Nanobody mutants modelled against a Bacteroidales DUF3127 domain-containing protein

Target sequence: MEIKGRIIHVLPLQEGVSKAGNPWKKQEYVLETEEQYPRKVCFNLFGDKVDQYPAAIGDDVTVSFDLESREFNGRWYTDVRAWKIEKSAPAAQAVPDMPPMPNDIPPFPPAPAAPDLAPSSTDDLPF

Starting nanobody, numbered sequentially along the chain: QVQLQESGGGLVQAGGSLRLSCAASGTLSSSYMDGWYRQAPGKERELVAGIDFGGETIYADSVKSRFTISRDNAKNTVYLQMNSLKPEDTAVYYCAALDPFFDDADYWGQGTQVTVSS

Computed backbone of the complex, before any changes:
């Protein structure tokens, strides 16, 4: 399944080590659709896909995802698990050092994954 | 890494009240279900109460109407108000944030003892 929209939130990275000793990570994003009445969709990337498909607030994207529901403590929850994020080419209003290309890394100098720069000792709290 | 820290446990007489707190050291995703679990000696850990990000709550039948779970998102803290305590409520109480889809992505506190004397 695919959905198009703009990334409006990059939620805090979740990470740890499983009981089997394997590191894991999970990155959530919120996408807003471009419909007449925009809808918000929260989706996640898990594992290596977190690093393979970085995205930033303001990116126009097409997200490929799967749906799965599970019961947990008497309630049903639905997972929106992305397996691919494709970024749209920049609008022509930008003048990059090189032509926009499909599936390109965003132009420097904003780092293509700058929002996942170590927010290091900064106080910009996600919440 | 998010860490969960319980507080507010202790000794209380039957019929009394306690309020447990669970502070998280970081922000959890909205997909996590926050909850309180308890384990009495020789028994399995059981769900006491849960609250999702939308504020929907669930309770074990044994604590329904006596216990209230709540969350303060500004303080990143989950509370369990325990009223009309019974000796049967004596247990170690654990705060947890559980991922419904990835069993290994769970966070657990160290536990706090609640002892209800008759």
């Amino acid at each position: 399944m695919e959905i198009k929209g703009r990334i409006i939130h990059v939620l805090p990275l979740q990470e740890g080590v499983s009981k089997a000793g394997n590191p894991w990570k999970k990155q959530e994003y919120v996408l807003e659709t471009e419909e007449q009445y925009p809808r918000k969709v929260c989706f996640n990337l898990f594992g290596d896909k977190v690093d393979q498909y970085p995205a930033a607030i303001g990116d126009d994207v097409t997200v490929s995802f799967d749906l799965e529901s599970r019961e947990f403590n008497g309630r049903w929850y639905t997972d929106v698990r992305a397996w691919k994020i494709e970024k749209s080419a920049p609008a022509a209003q930008a003048v990059p050092d090189m032509p926009p290309m499909p599936n390109d890394i965003p132009p420097f100098p904003p780092a293509p994954a700058a929002p996942d720069l170590a927010p290091s000792s900064t106080d910009d709290l996600p919440f | 890494q998010v860490q969960l820290q319980e507080s507010g446990g202790g000794l209380v007489q039957a019929g009394g009240s306690l309020r447990l707190s669970c502070a998280a050291s970081g922000t959890l995703s909205s997909s996590y279900m926050d909850g309180w679990y308890r384990q009495a000696p020789g028994k399995e850990r059981e769900l006491v109460a849960g609250i999702d990000f939308g504020g929907e709550t669930i309770y074990a039948d044994s604590v329904k109407s006596r216990f209230t779970i709540s969350r303060d998102n500004a303080k990143n803290t989950v509370y369990l108000q325990m009223n009309s305590l019974k000796p049967e409520d004596t247990a170690v109480y654990y705060c947890a944030a559980l991922d419904p889809f990835f069993d290994d992505a769970d966070y657990w506190g160290q536990g706090t003892q609640v002892t209800v004397s008759s």

All structures and effects came from comparing predicted interfaces, and none was measured.

1. Tyr32Phe + Pro100Ile + Asp104Glu ranked far better than the starting nanobody and became the reference. In CDR1, Phe32 packed on target Trp24, which tyrosine had only grazed. In CDR3, Ile100 gave up target Phe72 but made a backbone hydrogen bond to Arg70, plausibly using the amide hydrogen that proline lacks. Glu104 kept its backbone bond to target Trp24.

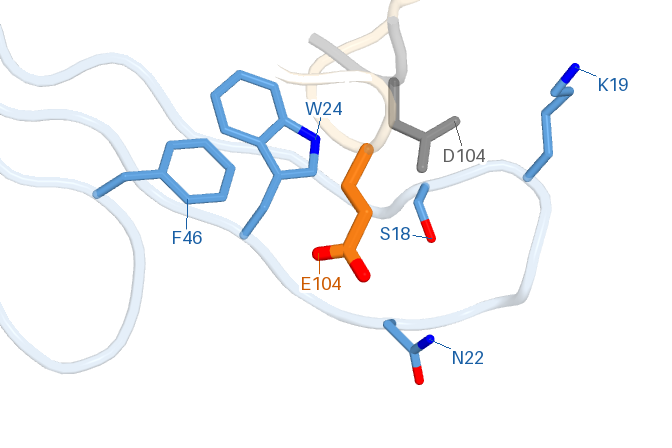
Asp104Glu near target Ser18, Trp24 and Phe46, with the old side chain gray, the new one orange and target residues blue. In every panel, a dashed line is a polar contact in that particular model; some don't hold up in repeat predictions, and the text doesn't count them.

2. Asp52Arg + Thr57Leu + Tyr107Leu was predicted to diminish binding. In CDR2, Arg52 rested on target Phe72, forfeiting aspartate's salt bridge to Arg75 and hydrogen bond to Tyr77. CDR3 Leu107 still met target Trp24 but had no hydroxyl for the Glu15 backbone. Neither residue at position 57 made steady contact.

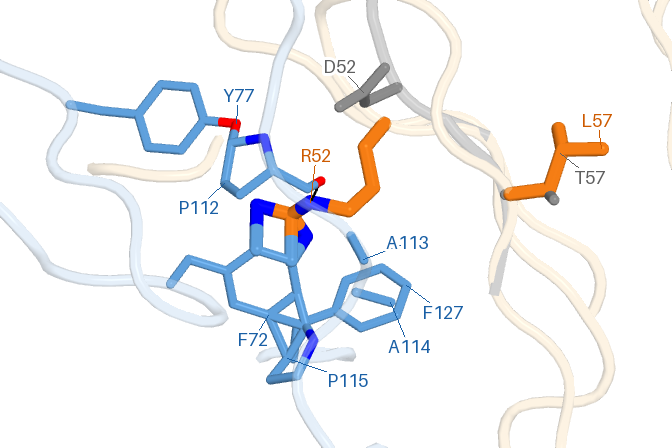
Asp52Arg and Thr57Leu with target Phe72 and Tyr77, the old binder overlaid on the new pose.

3. Glu56Asn + Phe102Tyr was computed to be favorable and replaced the reference. CDR3 Tyr102 preserved the packing on target Lys26, Phe46 and Arg81 and added hydrogen bonds to Asn44 and Asp79, suggesting that this partly polar site suited a hydroxyl-bearing ring. CDR2 Asn56 largely withdrew from target Arg75.

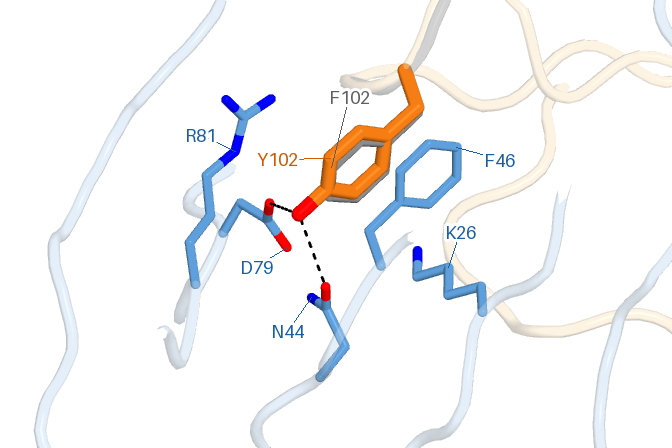
Phe102Tyr among target Lys26, Asn44, Phe46, Asp79 and Arg81.

4. Ser29Arg + Thr57Tyr + Ala105Phe was expected to be a much weaker binder. CDR1 Arg29 lay against target Leu11, abandoning serine's contact with Gln14 and hydrogen bond to Glu28. Tyr57 lost a backbone bond to target Asn73. CDR3 Phe105 reached target Lys26, but binder Asp103 lost its salt bridge to target Arg70.

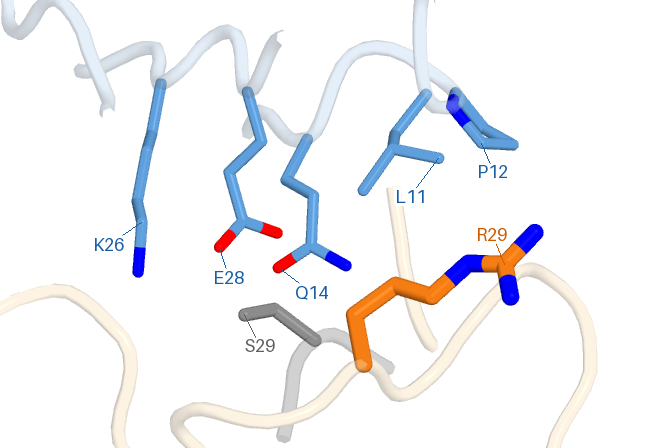
Ser29Arg near target Leu11, Gln14 and Glu28.

5. Phe32Gln + Ile58Lys + Phe101Trp ranked far worse. Polar Gln32 left target Trp24, while CDR2 Lys58 stayed on target Phe72 and Asn73. CDR3 Trp101 retained phenylalanine's packing but not its backbone bond to target Arg70, and the Asp103 salt bridge also disappeared. The larger ring may have disturbed the loop.

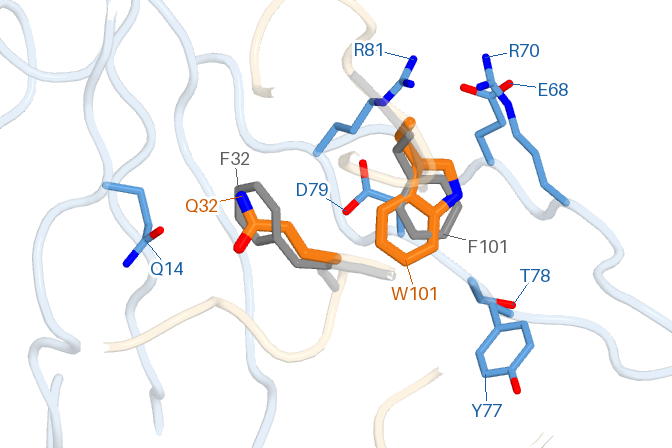
Phe101Trp and Phe32Gln with target Gln14, Arg70, Tyr77 and Arg81.

6. For Thr27Tyr + Phe101Tyr + Tyr102Gly, the computed effect was strongly unfavorable, and the pose shifted. Glycine removed the ring that had spanned target Lys26, Phe46 and Arg81, probably a major cost. Tyr101 gained a hydrogen bond to the target Thr78 backbone but lost the bond to Arg81. CDR1 Tyr27 exchanged target Gln14 for Pro12 and Glu28.

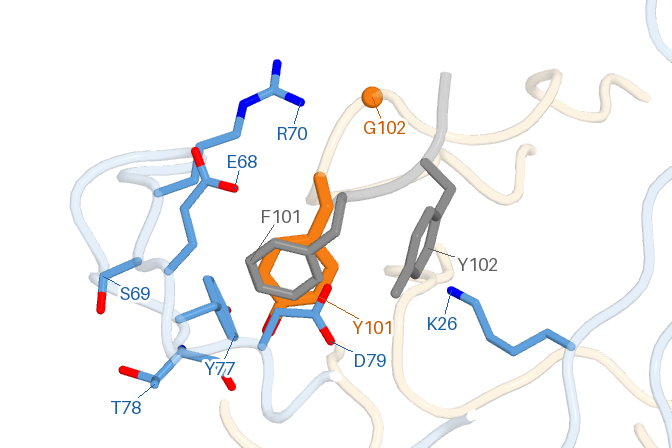
Phe101Tyr and Tyr102Gly with target Lys26, Arg70, Tyr77 and Thr78.

7. Gly54Tyr + Ala105Met + Asp106Glu was predicted to boost binding and was carried forward as the reference. Met105 extended alanine's packing on target Trp24 and Phe46 to Lys26. In CDR3, Glu106 packed on target Lys19 and hydrogen-bonded to its backbone, where aspartate had made only glancing contact. Both longer side chains may have filled the interface better. CDR2 Tyr54 merely brushed target Arg75.

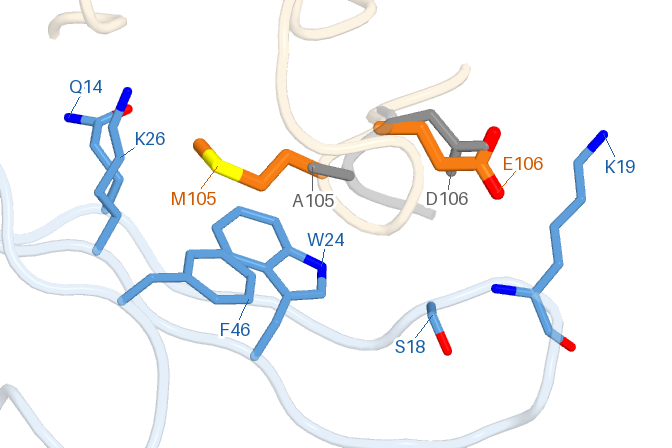
Ala105Met and Asp106Glu with target Lys19, Trp24, Lys26 and Phe46, the old binder overlaid on the new pose.

8. A large drop in binding was predicted for Ile100Ala + Glu104Asp + Tyr107Gln, which altered the pose. Ala100 lost target Tyr77 and the backbone bond to Arg70. The shorter Asp104 no longer reached target Phe46, and Gln107 relinquished both Trp24 and the Glu15 backbone. All three mutations thus removed packing on aromatic residues.

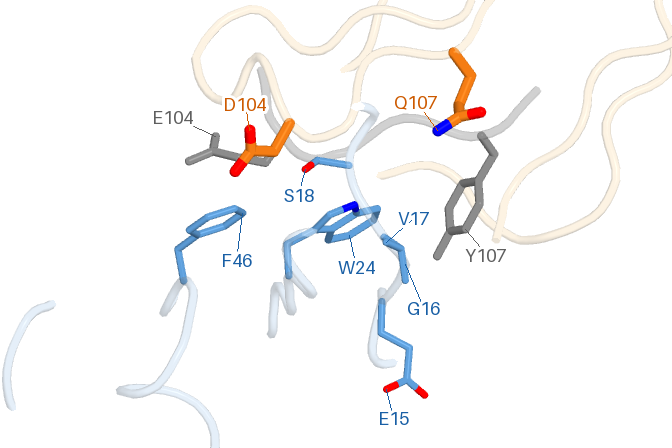
Glu104Asp and Tyr107Gln with target Glu15, Val17, Trp24 and Phe46.

9. Leu28Ser + Thr57Ser + Tyr107Trp ranked far below the reference. Trp107 packed on target Trp24 but lacked tyrosine's hydrogen bond to the Glu15 backbone. Position 28 remained peripheral, and Ser57 kept its bond to target Asn73. However, binder Thr27 and Ser29 lost their backbone bonds to target Gln14, perhaps because Leu28 had supported the shape of CDR1.

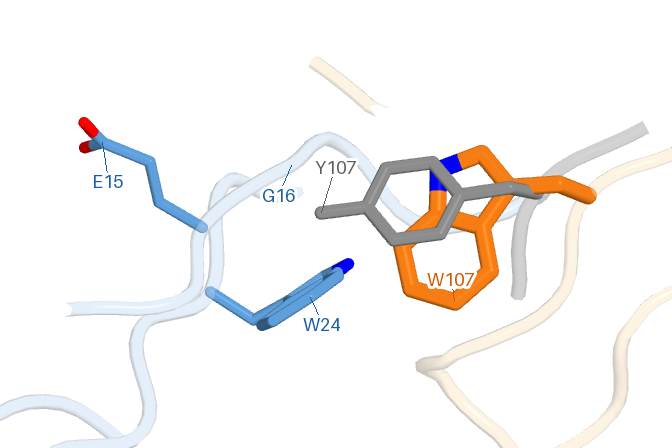
Tyr107Trp beside target Glu15, Gly16 and Trp24.

10. Met33Ile + Ile58Glu was computed to be highly unfavorable. CDR1 Met33 and CDR2 Ile58 had both packed on target Phe72, with Ile58 also meeting Asn73, and neither replacement held a steady contact. The nanobody shifted, moving CDR1 from target Gln14 toward Tyr77. A branched residue and a carboxylate may have been poor partners for the Phe72 ring.

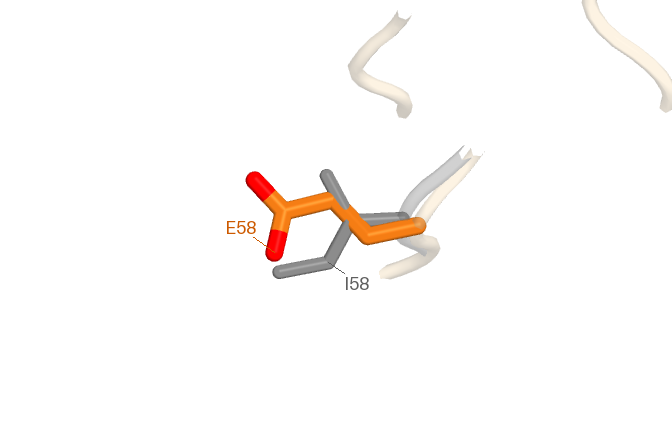
Ile58Glu, with the old binder overlaid on the new pose and no target residue near enough to draw.

11. With Phe32Asp + Asp52Asn, a much weaker binder was expected. Asn52 lost aspartate's hydrogen bond and packing with target Tyr77, and the pose changed, breaking the CDR1 backbone bonds to target Gln14. Phe32 had scarcely touched the target in this reference, so any cost of Asp32 was probably indirect.

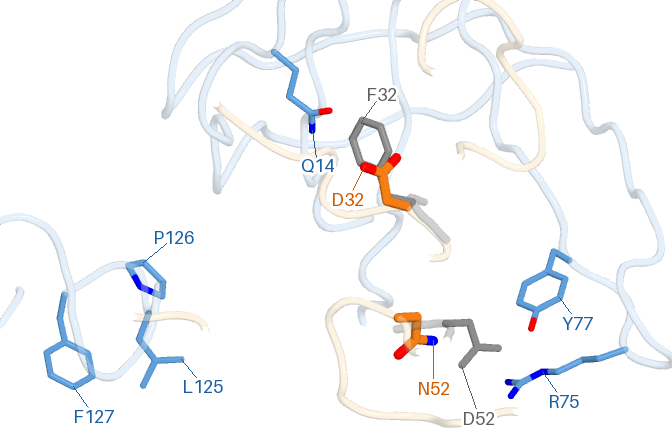
Asp52Asn and Phe32Asp with target Gln14, Arg75 and Tyr77.

12. Ile100Val + Glu104Leu ranked worse. Val100 reproduced isoleucine's contacts with target Arg70 and Tyr77. Leu104 kept target Ser18 and Trp24 but, despite being more hydrophobic than glutamate, lost Phe46. Nearby, binder Glu106 no longer hydrogen-bonded to target Lys19.

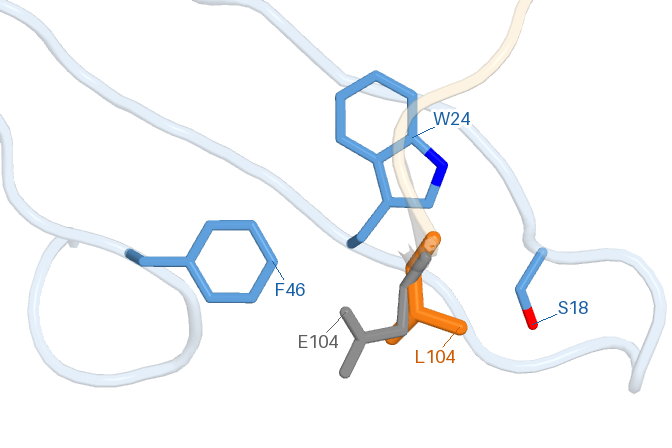
Glu104Leu with target Ser18, Trp24 and Phe46.

13. Asp52Ser + Tyr102Met was predicted to diminish binding sharply. Ser52 preserved the hydrogen bond to target Tyr77 and added contact with Phe72. Met102 covered target Phe46 and Arg81 but lost Lys26 and the hydrogen bond to Asn44, suggesting that hydrophobic bulk alone was insufficient. Binder Ser29 also detached from target Gln14 and Glu28.

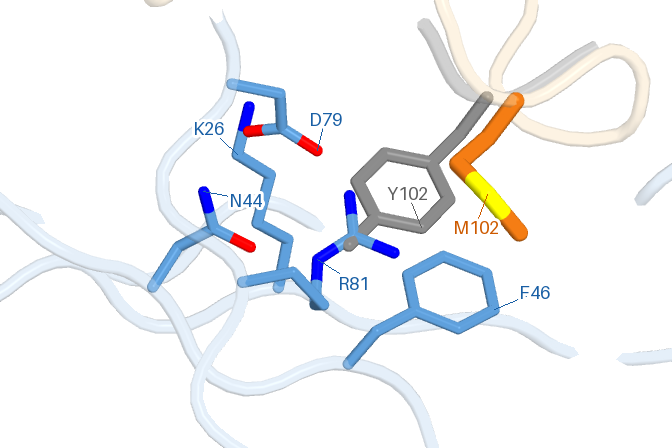
Tyr102Met among target Lys26, Asn44, Phe46 and Arg81.

14. The computed effect of Met33Ala + Phe101Lys + Tyr102Trp was unfavorable. Lys101 formed a salt bridge with target Asp79 but approached the like-charged Lys26 and stopped packing on Arg70 and Thr78. Trp102 hydrogen-bonded to target Asp79 instead of Asn44 and lost Lys26. Ala33 still touched target Phe72, although the pose shifted and CDR1 lost its backbone bonds to Gln14.

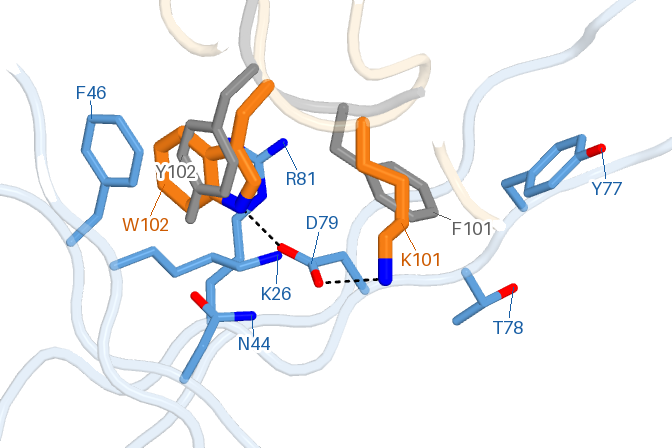
Phe101Lys and Tyr102Trp with target Lys26, Asn44, Asp79 and Arg81.

15. Asn56Asp + Ile58Glu + Glu106Asp ranked far worse, even though Asp56 gained a salt bridge to target Arg75. Glu58 retained target Phe72 but lost Asn73. Asp106 kept the hydrogen bond to target Lys19 while packing on Ser18 instead, and binder Ser29 left target Gln14. These changes did not clearly explain the size of the decline.

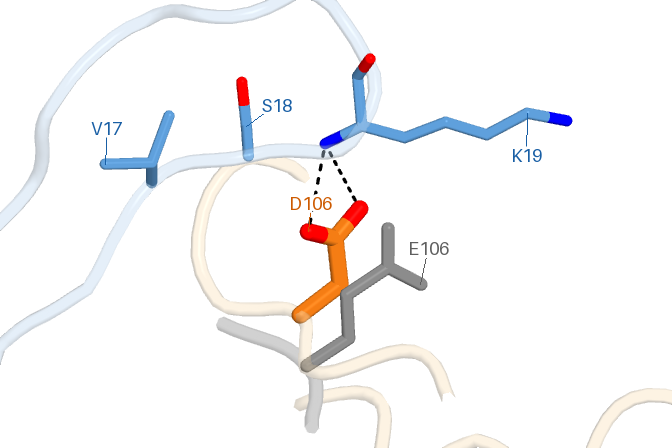
Glu106Asp with target Val17, Ser18 and Lys19.

The best design was mutant 7, carrying Tyr32Phe + Gly54Tyr + Glu56Asn + Pro100Ile + Phe102Tyr + Asp104Glu + Ala105Met + Asp106Glu. It ranked far better than the start, with a confidently predicted interface.

Final sequence: QVQLQESGGGLVQAGGSLRLSCAASGTLSSSFMDGWYRQAPGKERELVAGIDFYGNTIYADSVKSRFTISRDNAKNTVYLQMNSLKPEDTAVYYCAALDIFYDEMEYWGQGTQVTVSS

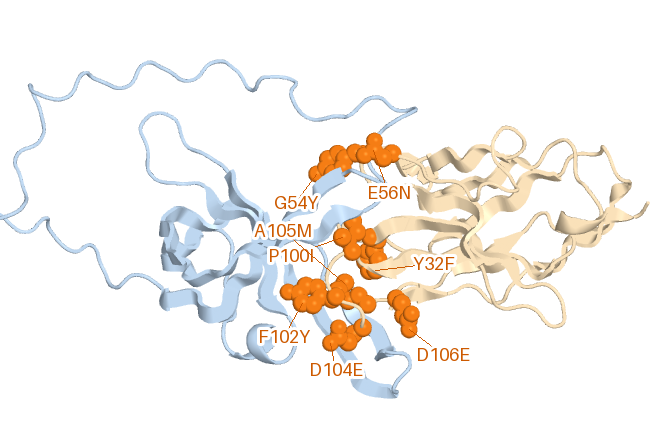
The final complex, with the target pale blue, the binder pale orange and side chains differing from the start as orange spheres.

No mutation was tested alone, so individual preferences remained inferences. The predictions favored an interface carried by CDR3, with Ile100 and Phe101 on target Arg70 and Tyr77, and Tyr102 combining ring packing on target Phe46 with a hydrogen bond to Asn44. Acidic binder residues Asp99 and Asp103 paired with target Lys26 and Arg70. Long, flexible side chains suited positions 104 to 106, along target Trp24, Phe46 and Lys19, while Tyr107 offered a ring to target Trp24 and a hydroxyl to the Glu15 backbone.

Outside CDR3, the predictions favored small, polar Thr27 and Ser29 at target Gln14, hydrophobic Met33 and Ile58 at target Phe72, and Asp52 at target Tyr77. They argued against replacing the aromatics at binder positions 101, 102 and 107, placing charge at 58, or accepting a new salt bridge at the expense of existing packing and backbone hydrogen bonds.